# Nanobody mutations at the interface with the endodeoxyribonuclease RusA

An arginine on a strand near the target's N-terminus stood out in the binding site, contacted by all three CDR loops of the starting 124-residue nanobody. The target was the crossover junction endodeoxyribonuclease RusA from Piscirickettsiaceae, possibly a single domain of it. All structures and binding effects described here were computed, and none was measured.

Target sequence: MSREYRLTIGWPPTANTYYRRAGTVIYLSAKGRLFKKQVAQQLKALNLHGEGLKCRLSVTIGLYPPNRRAFDIDNRVKPVLDALQDGGLIVDDGQIDRLTVERFEKDPNKAGYCHVWLREAG

Starting nanobody: QVQLVESGGGLVQAGGSLRLSCAASRRTYDIYGMAWFRQAPGKEREFVAKIEFIDGSTTYGDSVKGRFTISRDNAEYLVYLQMDSLKPEDTAVYYCAADNSVRTGTGEEYFAYWGQGTQVTVSS

In silico complex, binder last:
Amino acid sequence: MSREYRLTIGWPPTANTYYRRAGTVIYLSAKGRLFKKQVAQQLKALNLHGEGLKCRLSVTIGLYPPNRRAFDIDNRVKPVLDALQDGGLIVDDGQIDRLTVERFEKDPNKAGYCHVWLREAG
Amino acid sequence: QVQLVESGGGLVQAGGSLRLSCAASRRTYDIYGMAWFRQAPGKEREFVAKIEFIDGSTTYGDSVKGRFTISRDNAEYLVYLQMDSLKPEDTAVYYCAADNSVRTGTGEEYFAYWGQGTQVTVSS
């Protein structure tokens, strides 16, 4: 049986708001640190922080936006994957063979959220 | 907290059809799919069908494959069970359940939220 994981995380920041730049140095913004911390706390609560999946993966990211305004679906992917890696669910995003990103309906609570579905490829 | 409401149960003659509906509140963000279970008098509750919301994939119990179809409304947590070619042994209380589990499965333990059930009676 291939392994499968489903989780719900908060509305991810864009790459532009996740990172900040000082000269040639790139580091996490305050928003980026908060998002990563929240994801790590969720993974720990689910007892997934030590999972360290090493297998090949198929990953689906479902984006439920806070409003109906247009947005780029691809620029929120890297913050999600970074947070899952640093939170201990996966070892390296290089293990992903298939990545699907999809826009879904607006969050009726206007906060936005994101579903992540990880499956062992194979 | 999620609340589930089933509807559409009733009496039908063998060979007939019936469509059940289940509505879930959208109070929690961690519902990944929905399922139907059933329980006939004197028997254990058994898995009937499940649908995954993110990719639409479906799973059926062996006794209903080819006769029952689970589907969902695209914009809502509203799920249907179309039951065709009904047999007297399909007579049961049918329960809707919501899948909130990190890992998927067909056992009752994968579902934290349950409806009150709706009676389906198939007469010979």
């Amino acid at each position: 049986m291939s392994r499968e994981y489903r989780l719900t995380i908060g509305w991810p920041p864009t790459a532009n708001t996740y990172y900040r730049r000082a000269g040639t140095v790139i580091y996490l913004s305050a928003k980026g640190r908060l998002f990563k911390k929240q994801v790590a706390q969720q993974l720990k609560a689910l007892n997934l922080h030590g999972e360290g999946l090493k297998c090949r993966l198929s990953v689906t990211i479902g984006l439920y936006p806070p409003n109906r305004r247009a947005f780029d679906i691809d620029n929120r992917v890297k913050p999600v994957l970074d947070a899952l890696q640093d939170g201990g669910l996966i070892v390296d995003d290089g293990q992903i063979d298939r990545l699907t990103v999809e826009r879904f309906e607006k969050d009726p609570n206007k906060a936005g959220y994101c579903h992540v579905w990880l499956r062992e490829a194979g | 907290q999620v609340q589930l409401v089933e509807s559409g149960g009733g009496l039908v003659q063998a060979g007939g059809s019936l469509r059940l509906s289940c509505a879930a509140s959208r109070r929690t963000y961690d519902i990944y799919g929905m399922a139907w279970f059933r329980q006939a008098p004197g028997k254990e509750r058994e898995f009937v069908a499940k649908i995954e919301f993110i990719d639409g994939s479906t799973t059926y119990g062996d006794s209903v494959k080819g006769r029952f179809t689970i589907s969902r409304d695209n914009a809502e947590y509203l799920v249907y069970l179309q039951m065709d070619s009904l047999k007297p042994e399909d007579t049961a209380v049918y329960y809707c359940a919501a899948d909130n589990s990190v890992r998927t499965g067909t056992g009752e333990e994968y579902f934290a939220y349950w409806g009150q059930g709706t009676q389906v009676t198939v007469s010979s």

Residues were numbered sequentially along each chain, not by an antibody scheme. In each round, a script mutated the running best, and the variant was compared with that parent. Only predicted improvements were carried forward.

## 1. p.Glu52Ala/p.Ile54Arg

The CDR2 pair p.Glu52Ala/p.Ile54Arg was predicted to be deleterious, and the variant could not be placed reliably. Binder Glu52 had formed a salt bridge with target Arg6, despite lying near the like-charged Glu4, while binder Ile54 had rested against target Thr60 and Trp117. Losing the bridge, putting a charge on that nonpolar contact, or both could have been responsible.

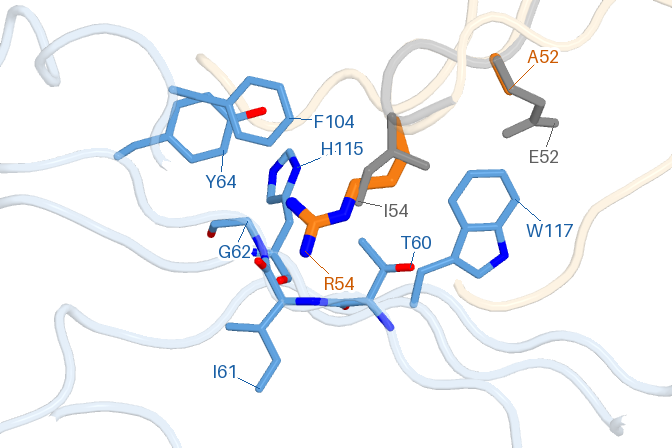
The p.Glu52Ala/p.Ile54Arg variant is overlaid on the earlier pose near target Thr60, Phe104 and Trp117, with old side chains gray, new ones orange and target residues blue. Each close-up shows one of several predicted models, with close polar atoms joined by dashes; a bond that most other predictions lack is treated as absent in the text.

## 2. p.Tyr29Thr/p.Arg103Tyr

Combining p.Tyr29Thr in CDR1 with p.Arg103Tyr in CDR3 was predicted to be roughly neutral. Binder Thr29 retained backbone hydrogen bonds to target Thr8 and His115 and contact with Tyr113, but lost the tyrosine's hydrogen bonds and packing with target Asp107 and Asn109. Binder Tyr103 still lay against target Tyr5, gave up the salt bridge to Glu51 and gained a backbone hydrogen bond to Arg6. The lost contacts were apparently dispensable or offset.

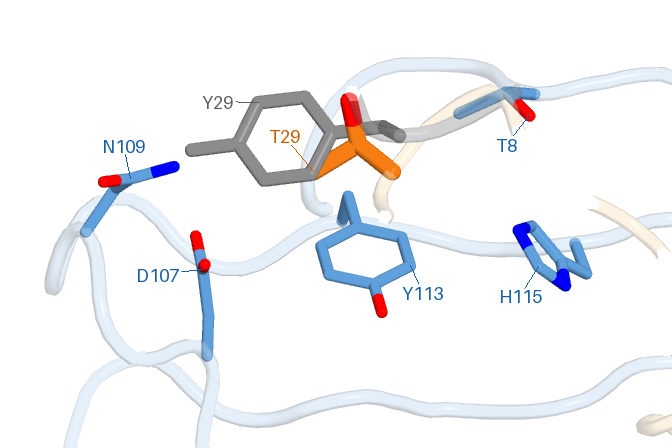
Binder p.Tyr29Thr is shown with target Thr8, Asp107, Asn109, Tyr113 and His115.

## 3. p.Tyr29Phe/p.Arg103Ile

For p.Tyr29Phe/p.Arg103Ile, the prediction was strongly deleterious, with no dependable binding mode. Phenylalanine lacked the hydroxyl that binder Tyr29 had offered target Asp107 and Asn109, and isoleucine could not pair with target Glu51. Round 2 had tolerated losing those contacts, so the wholly nonpolar replacements may have been the problem.

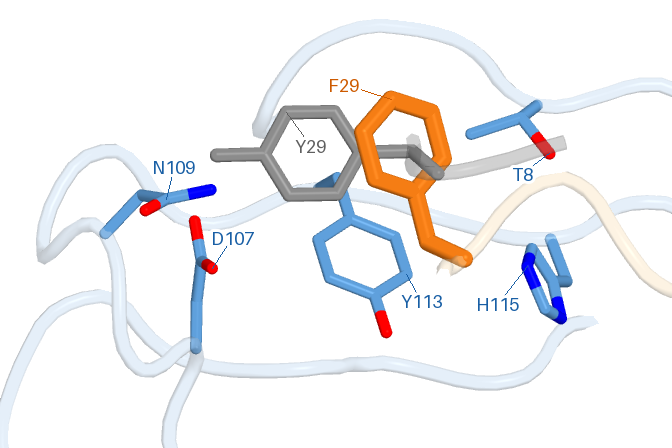
Binder p.Tyr29Phe is drawn beside target Asp107, Asn109 and Tyr113.

## 4. p.Ser101Asp/p.Thr104Phe

In CDR3, p.Ser101Asp/p.Thr104Phe was predicted to be highly deleterious and left the nanobody's position uncertain. Binder Ser101 had hydrogen-bonded through its backbone to target Arg6, and binder Thr104 had touched target Glu4. An added charge or a bulky ring might have disturbed the loop.

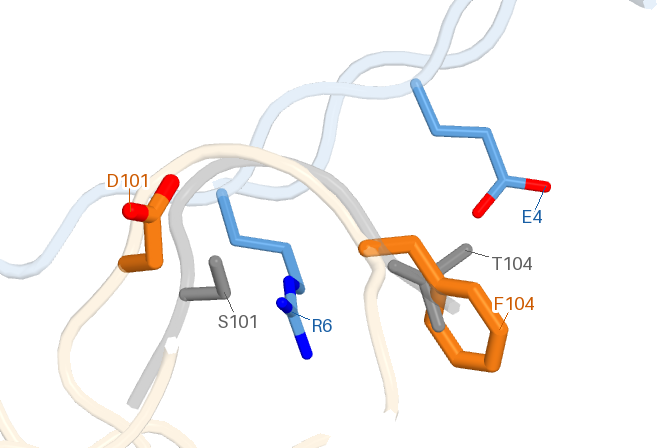
Binder p.Ser101Asp/p.Thr104Phe appears with target Glu4 and Arg6.

## 5. p.Asp99Phe/p.Arg103Phe

A strongly deleterious effect was predicted for p.Asp99Phe/p.Arg103Phe, and no credible complex emerged. These CDR3 mutations removed two salt bridges, from binder Asp99 to target Arg6 and from binder Arg103 to target Glu51. Since the latter had also been absent in round 2, the Arg6 bridge was the likelier loss to matter, although it was not tested alone.

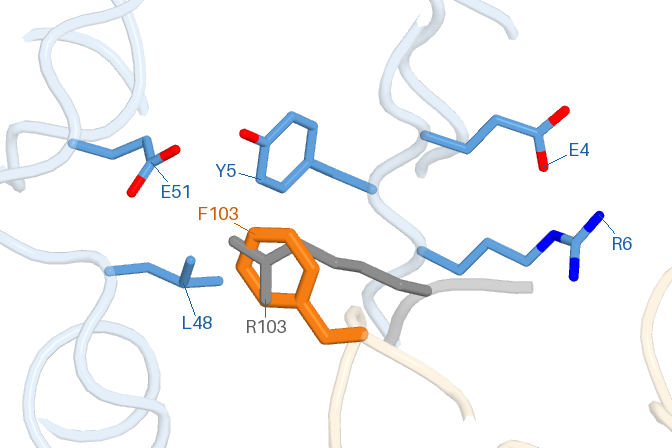
Binder p.Arg103Phe is shown near target Tyr5, Leu48 and Glu51.

## 6. p.Ser101Asn

On its own, p.Ser101Asn was predicted to be essentially neutral. Binder Asn101 made the same backbone hydrogen bond to target Arg6 as serine had, consistent with a main-chain contact that either small, uncharged polar residue could supply.

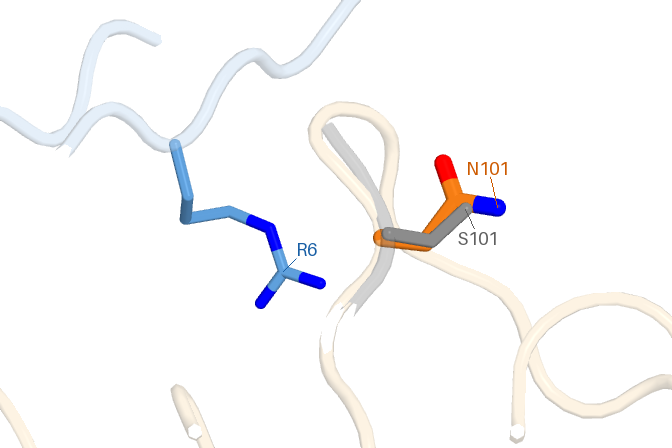
Binder p.Ser101Asn is drawn next to target Arg6.

## 7. p.Arg26Gln/p.Tyr32Ile

The CDR1 mutations p.Arg26Gln/p.Tyr32Ile were predicted to be severely deleterious, yielding no trustworthy pose. Binder Arg26 had made no persistent target contact. Binder Tyr32, however, had packed against target Arg6, Leu7 and His115 and hydrogen-bonded to both the backbone and side chain of Thr8. Isoleucine had neither ring nor hydroxyl, making it the more probable cause.

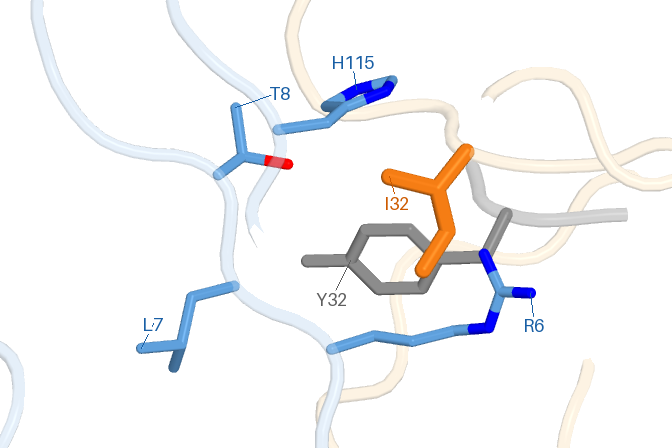
Binder p.Tyr32Ile is shown among target Arg6, Leu7, Thr8 and His115.

## 8. p.Ser101Trp/p.Arg103Val

With p.Ser101Trp/p.Arg103Val, the predicted effect was strongly deleterious and the binding mode unresolved. Tryptophan may have crowded the place where the binder's backbone met target Arg6. Valine offered less surface than arginine for target Tyr5 and no charge for Glu51. The two effects could not be separated.

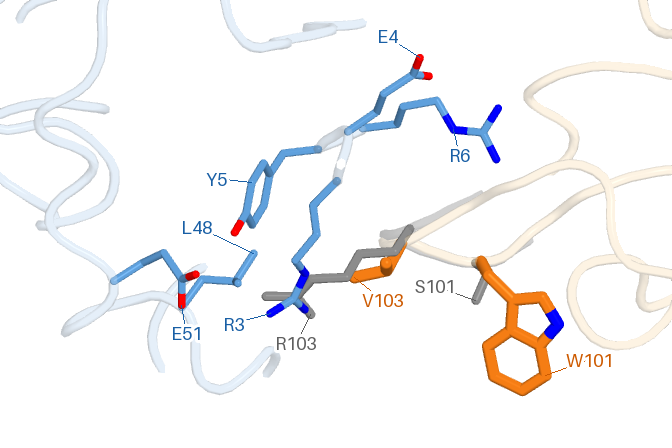
Binder p.Ser101Trp/p.Arg103Val appears with target Tyr5, Arg6 and Glu51.

## 9. p.Glu52Trp

The single mutation p.Glu52Trp was predicted to be highly deleterious, and the nanobody found no convincing placement. It removed the repulsion from target Glu4 but also the salt bridge to target Arg6. Together with round 1, this suggested that the bridge outweighed the repulsion, although tryptophan's bulk may also have contributed.

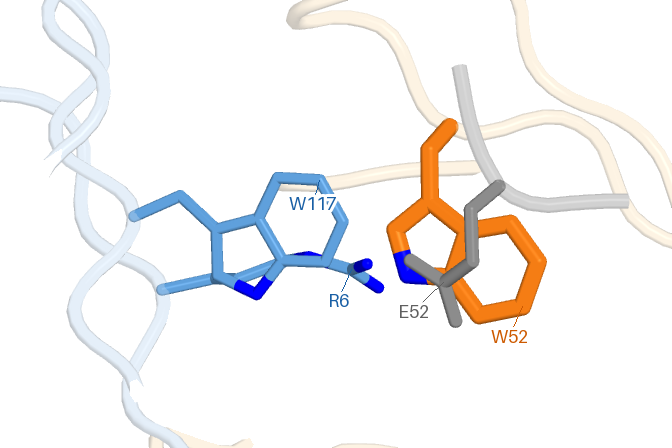
Binder p.Glu52Trp is drawn with target Arg6 and Trp117.

## 10. p.Asp30Glu/p.Arg103Ile

The pair p.Asp30Glu/p.Arg103Ile was predicted to be strongly deleterious and gave no reliable complex. Binder Asp30, in CDR1, had only grazed target Thr8, and glutamate preserved its charge. Suspicion therefore fell on binder Ile103, whose branched, nonpolar side chain may have fitted poorly between target Tyr5 and Glu51.

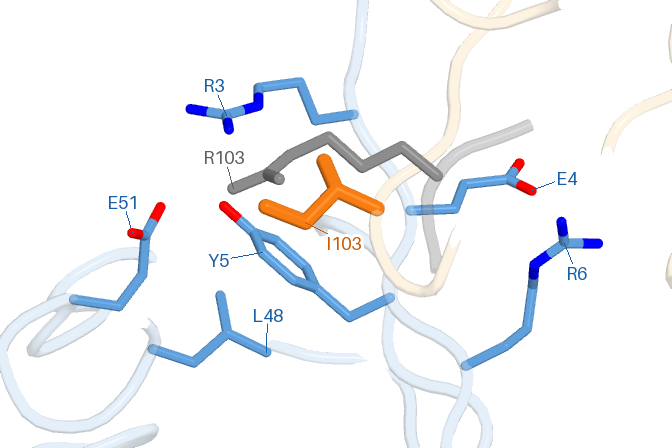
Binder p.Arg103Ile is shown near target Glu4, Tyr5 and Glu51.

## 11. p.Tyr29Phe/p.Val102Ala

A deleterious effect was predicted for p.Tyr29Phe/p.Val102Ala, whose pose remained uncertain. Binder Val102, in CDR3, had made backbone hydrogen bonds with target Arg6 and packed against target Leu46. Alanine shortened that hydrophobic contact's reach, while binder Phe29 presented a nonpolar ring to target Asp107 and Asn109. Either could have been costly.

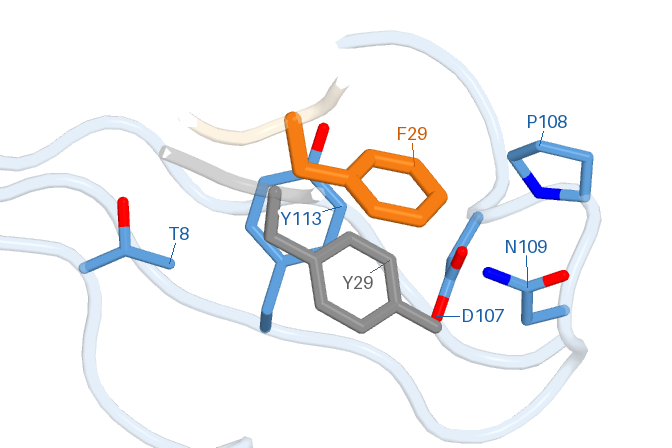
Binder p.Tyr29Phe is drawn beside target Asp107, Pro108, Asn109 and Tyr113.

## 12. p.Tyr29His/p.Arg103His

The pair p.Tyr29His/p.Arg103His was predicted to be beneficial and became the running best. Binder His29 kept all of tyrosine's hydrogen-bond partners and its packing on target Tyr113, though it no longer packed against Asp107 and Asn109. Binder His103 lost the bridge to target Glu51, but lay against Arg3 and Tyr5 and hydrogen-bonded to the Glu4 backbone. Binder Val102 also reached target Leu48. Compact polar rings seemed to suit these sites, but neither mutation could be credited individually.

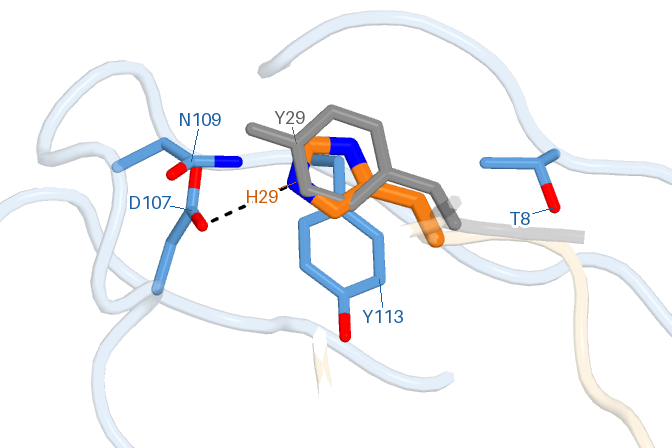
Binder p.Tyr29His appears with target Thr8, Asp107, Asn109 and Tyr113.

## 13. p.His29Phe

By itself, p.His29Phe was predicted to be strongly deleterious. Binder Phe29 retained the backbone hydrogen bonds and packed against target Asp107 and Tyr113, but lost the hydrogen bonds to Asp107 and Asn109. Binder Lys50 also came close to the like-charged target Arg6. Threonine had been tolerated without those bonds in round 2, so the penalty may have come from pressing a large nonpolar ring against a polar loop.

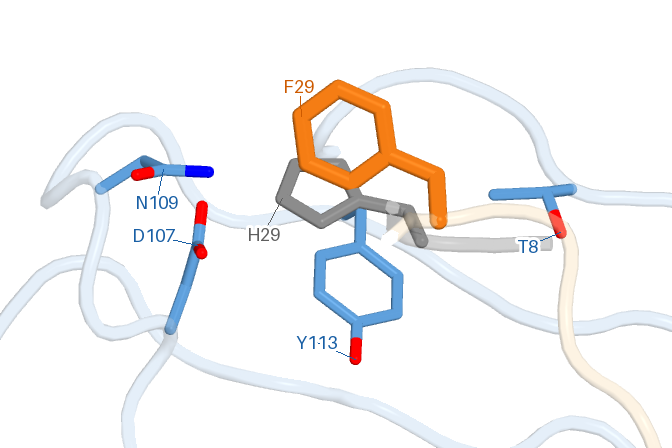
Binder p.His29Phe is shown with target Thr8, Asp107, Asn109 and Tyr113.

## 14. p.Thr104Pro

The prediction for p.Thr104Pro was beneficial, and the mutation joined both histidines in the running best. Binder Pro104 maintained contact with target Glu4 and added packing against Arg6. Its compact ring may also have stiffened CDR3 in a shape that suited the target strand.

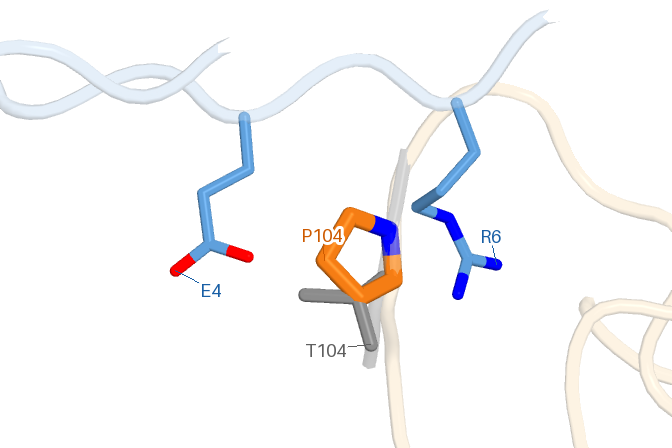
Binder p.Thr104Pro is drawn beside target Glu4 and Arg6.

## 15. p.Val102Ala

Tested alone, p.Val102Ala was predicted to be highly deleterious. Binder Ala102 kept the backbone-to-backbone hydrogen bond with target Arg6, but lost a second bond to that residue and the packing against target Tyr5 and Leu46. A new salt bridge between binder Arg27 and target Glu105 did not compensate. Valine's side chain probably anchored the loop on this hydrophobic patch.

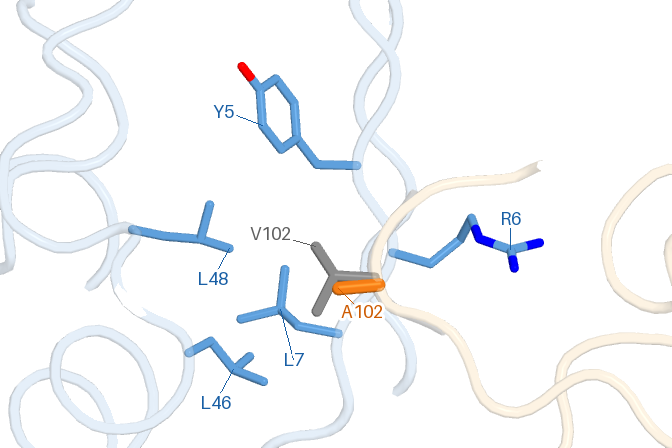
Binder p.Val102Ala is shown among target Tyr5, Arg6, Leu46 and Leu48.

## 16. p.Tyr32Thr

A severely deleterious effect was predicted for p.Tyr32Thr, with no well-defined pose. Threonine retained a hydroxyl but was probably too short to bond with target Thr8 while covering Arg6, Leu7 and His115. This supported the suspected role of binder Tyr32 in round 7.

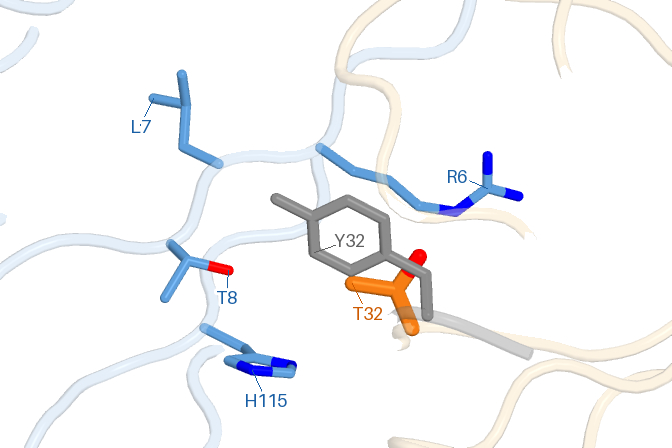
Binder p.Tyr32Thr appears with target Arg6, Leu7, Thr8 and His115.

## 17. p.Thr28Pro/p.Phe53Asp

Together, p.Thr28Pro in CDR1 and p.Phe53Asp in CDR2 were predicted to be beneficial, and both were retained. Neither original residue had contacted the target consistently. Binder Pro28 did not either, and binder Asp53 only brushed target Phe104, so the contacts did not explain the gain.

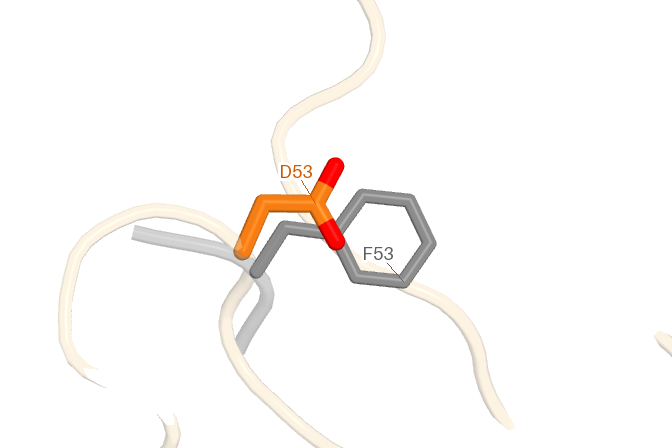
Binder p.Phe53Asp is shown with no target residue close enough to be drawn.

## The best design and the target's preferences

The best design carried p.Thr28Pro/p.Tyr29His/p.Phe53Asp/p.Arg103His/p.Thr104Pro. It was predicted to be a large improvement on the starting nanobody, with moderate confidence in the modelled interface.

Final nanobody: QVQLVESGGGLVQAGGSLRLSCAASRRPHDIYGMAWFRQAPGKEREFVAKIEDIDGSTTYGDSVKGRFTISRDNAEYLVYLQMDSLKPEDTAVYYCAADNSVHPGTGEEYFAYWGQGTQVTVSS

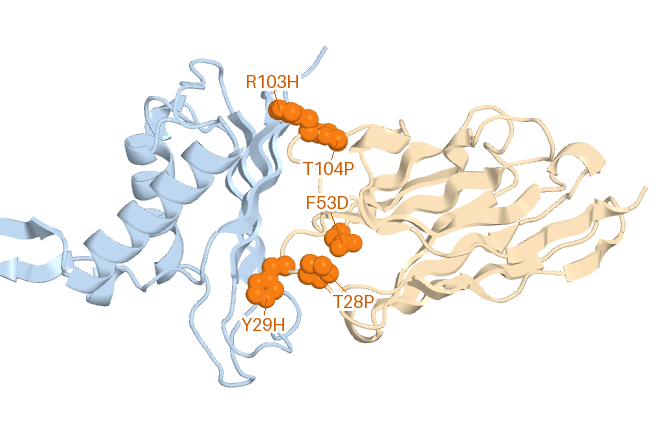
The whole final complex is shown with the target pale blue, the binder pale orange and side chains that differ from the start as orange spheres.

The predictions favored a binder that surrounded target Arg6, with acidic side chains at binder positions 52 and 99, backbone hydrogen bonds from 101 and 102, and proline at 104. They also favored tyrosine at binder 32 for target Thr8 and His115, and valine at 102 for target Tyr5, Leu46 and Leu48. Polar rings were preferred at binder 29, facing target Asp107 and Asn109, and at 103, facing Tyr5, although the histidines were introduced only together. Binder Ile54 and Asp55 remained against target Trp117, and position 101 accepted serine or asparagine.

The clearest changes to avoid were phenylalanine at binder 29, tryptophan at 52, and smaller side chains at 32 or 102. On weaker evidence from paired mutations, the predictions also disfavored purely nonpolar residues at 103, bulky aromatics at 99, 101 or 104, and arginine at 54.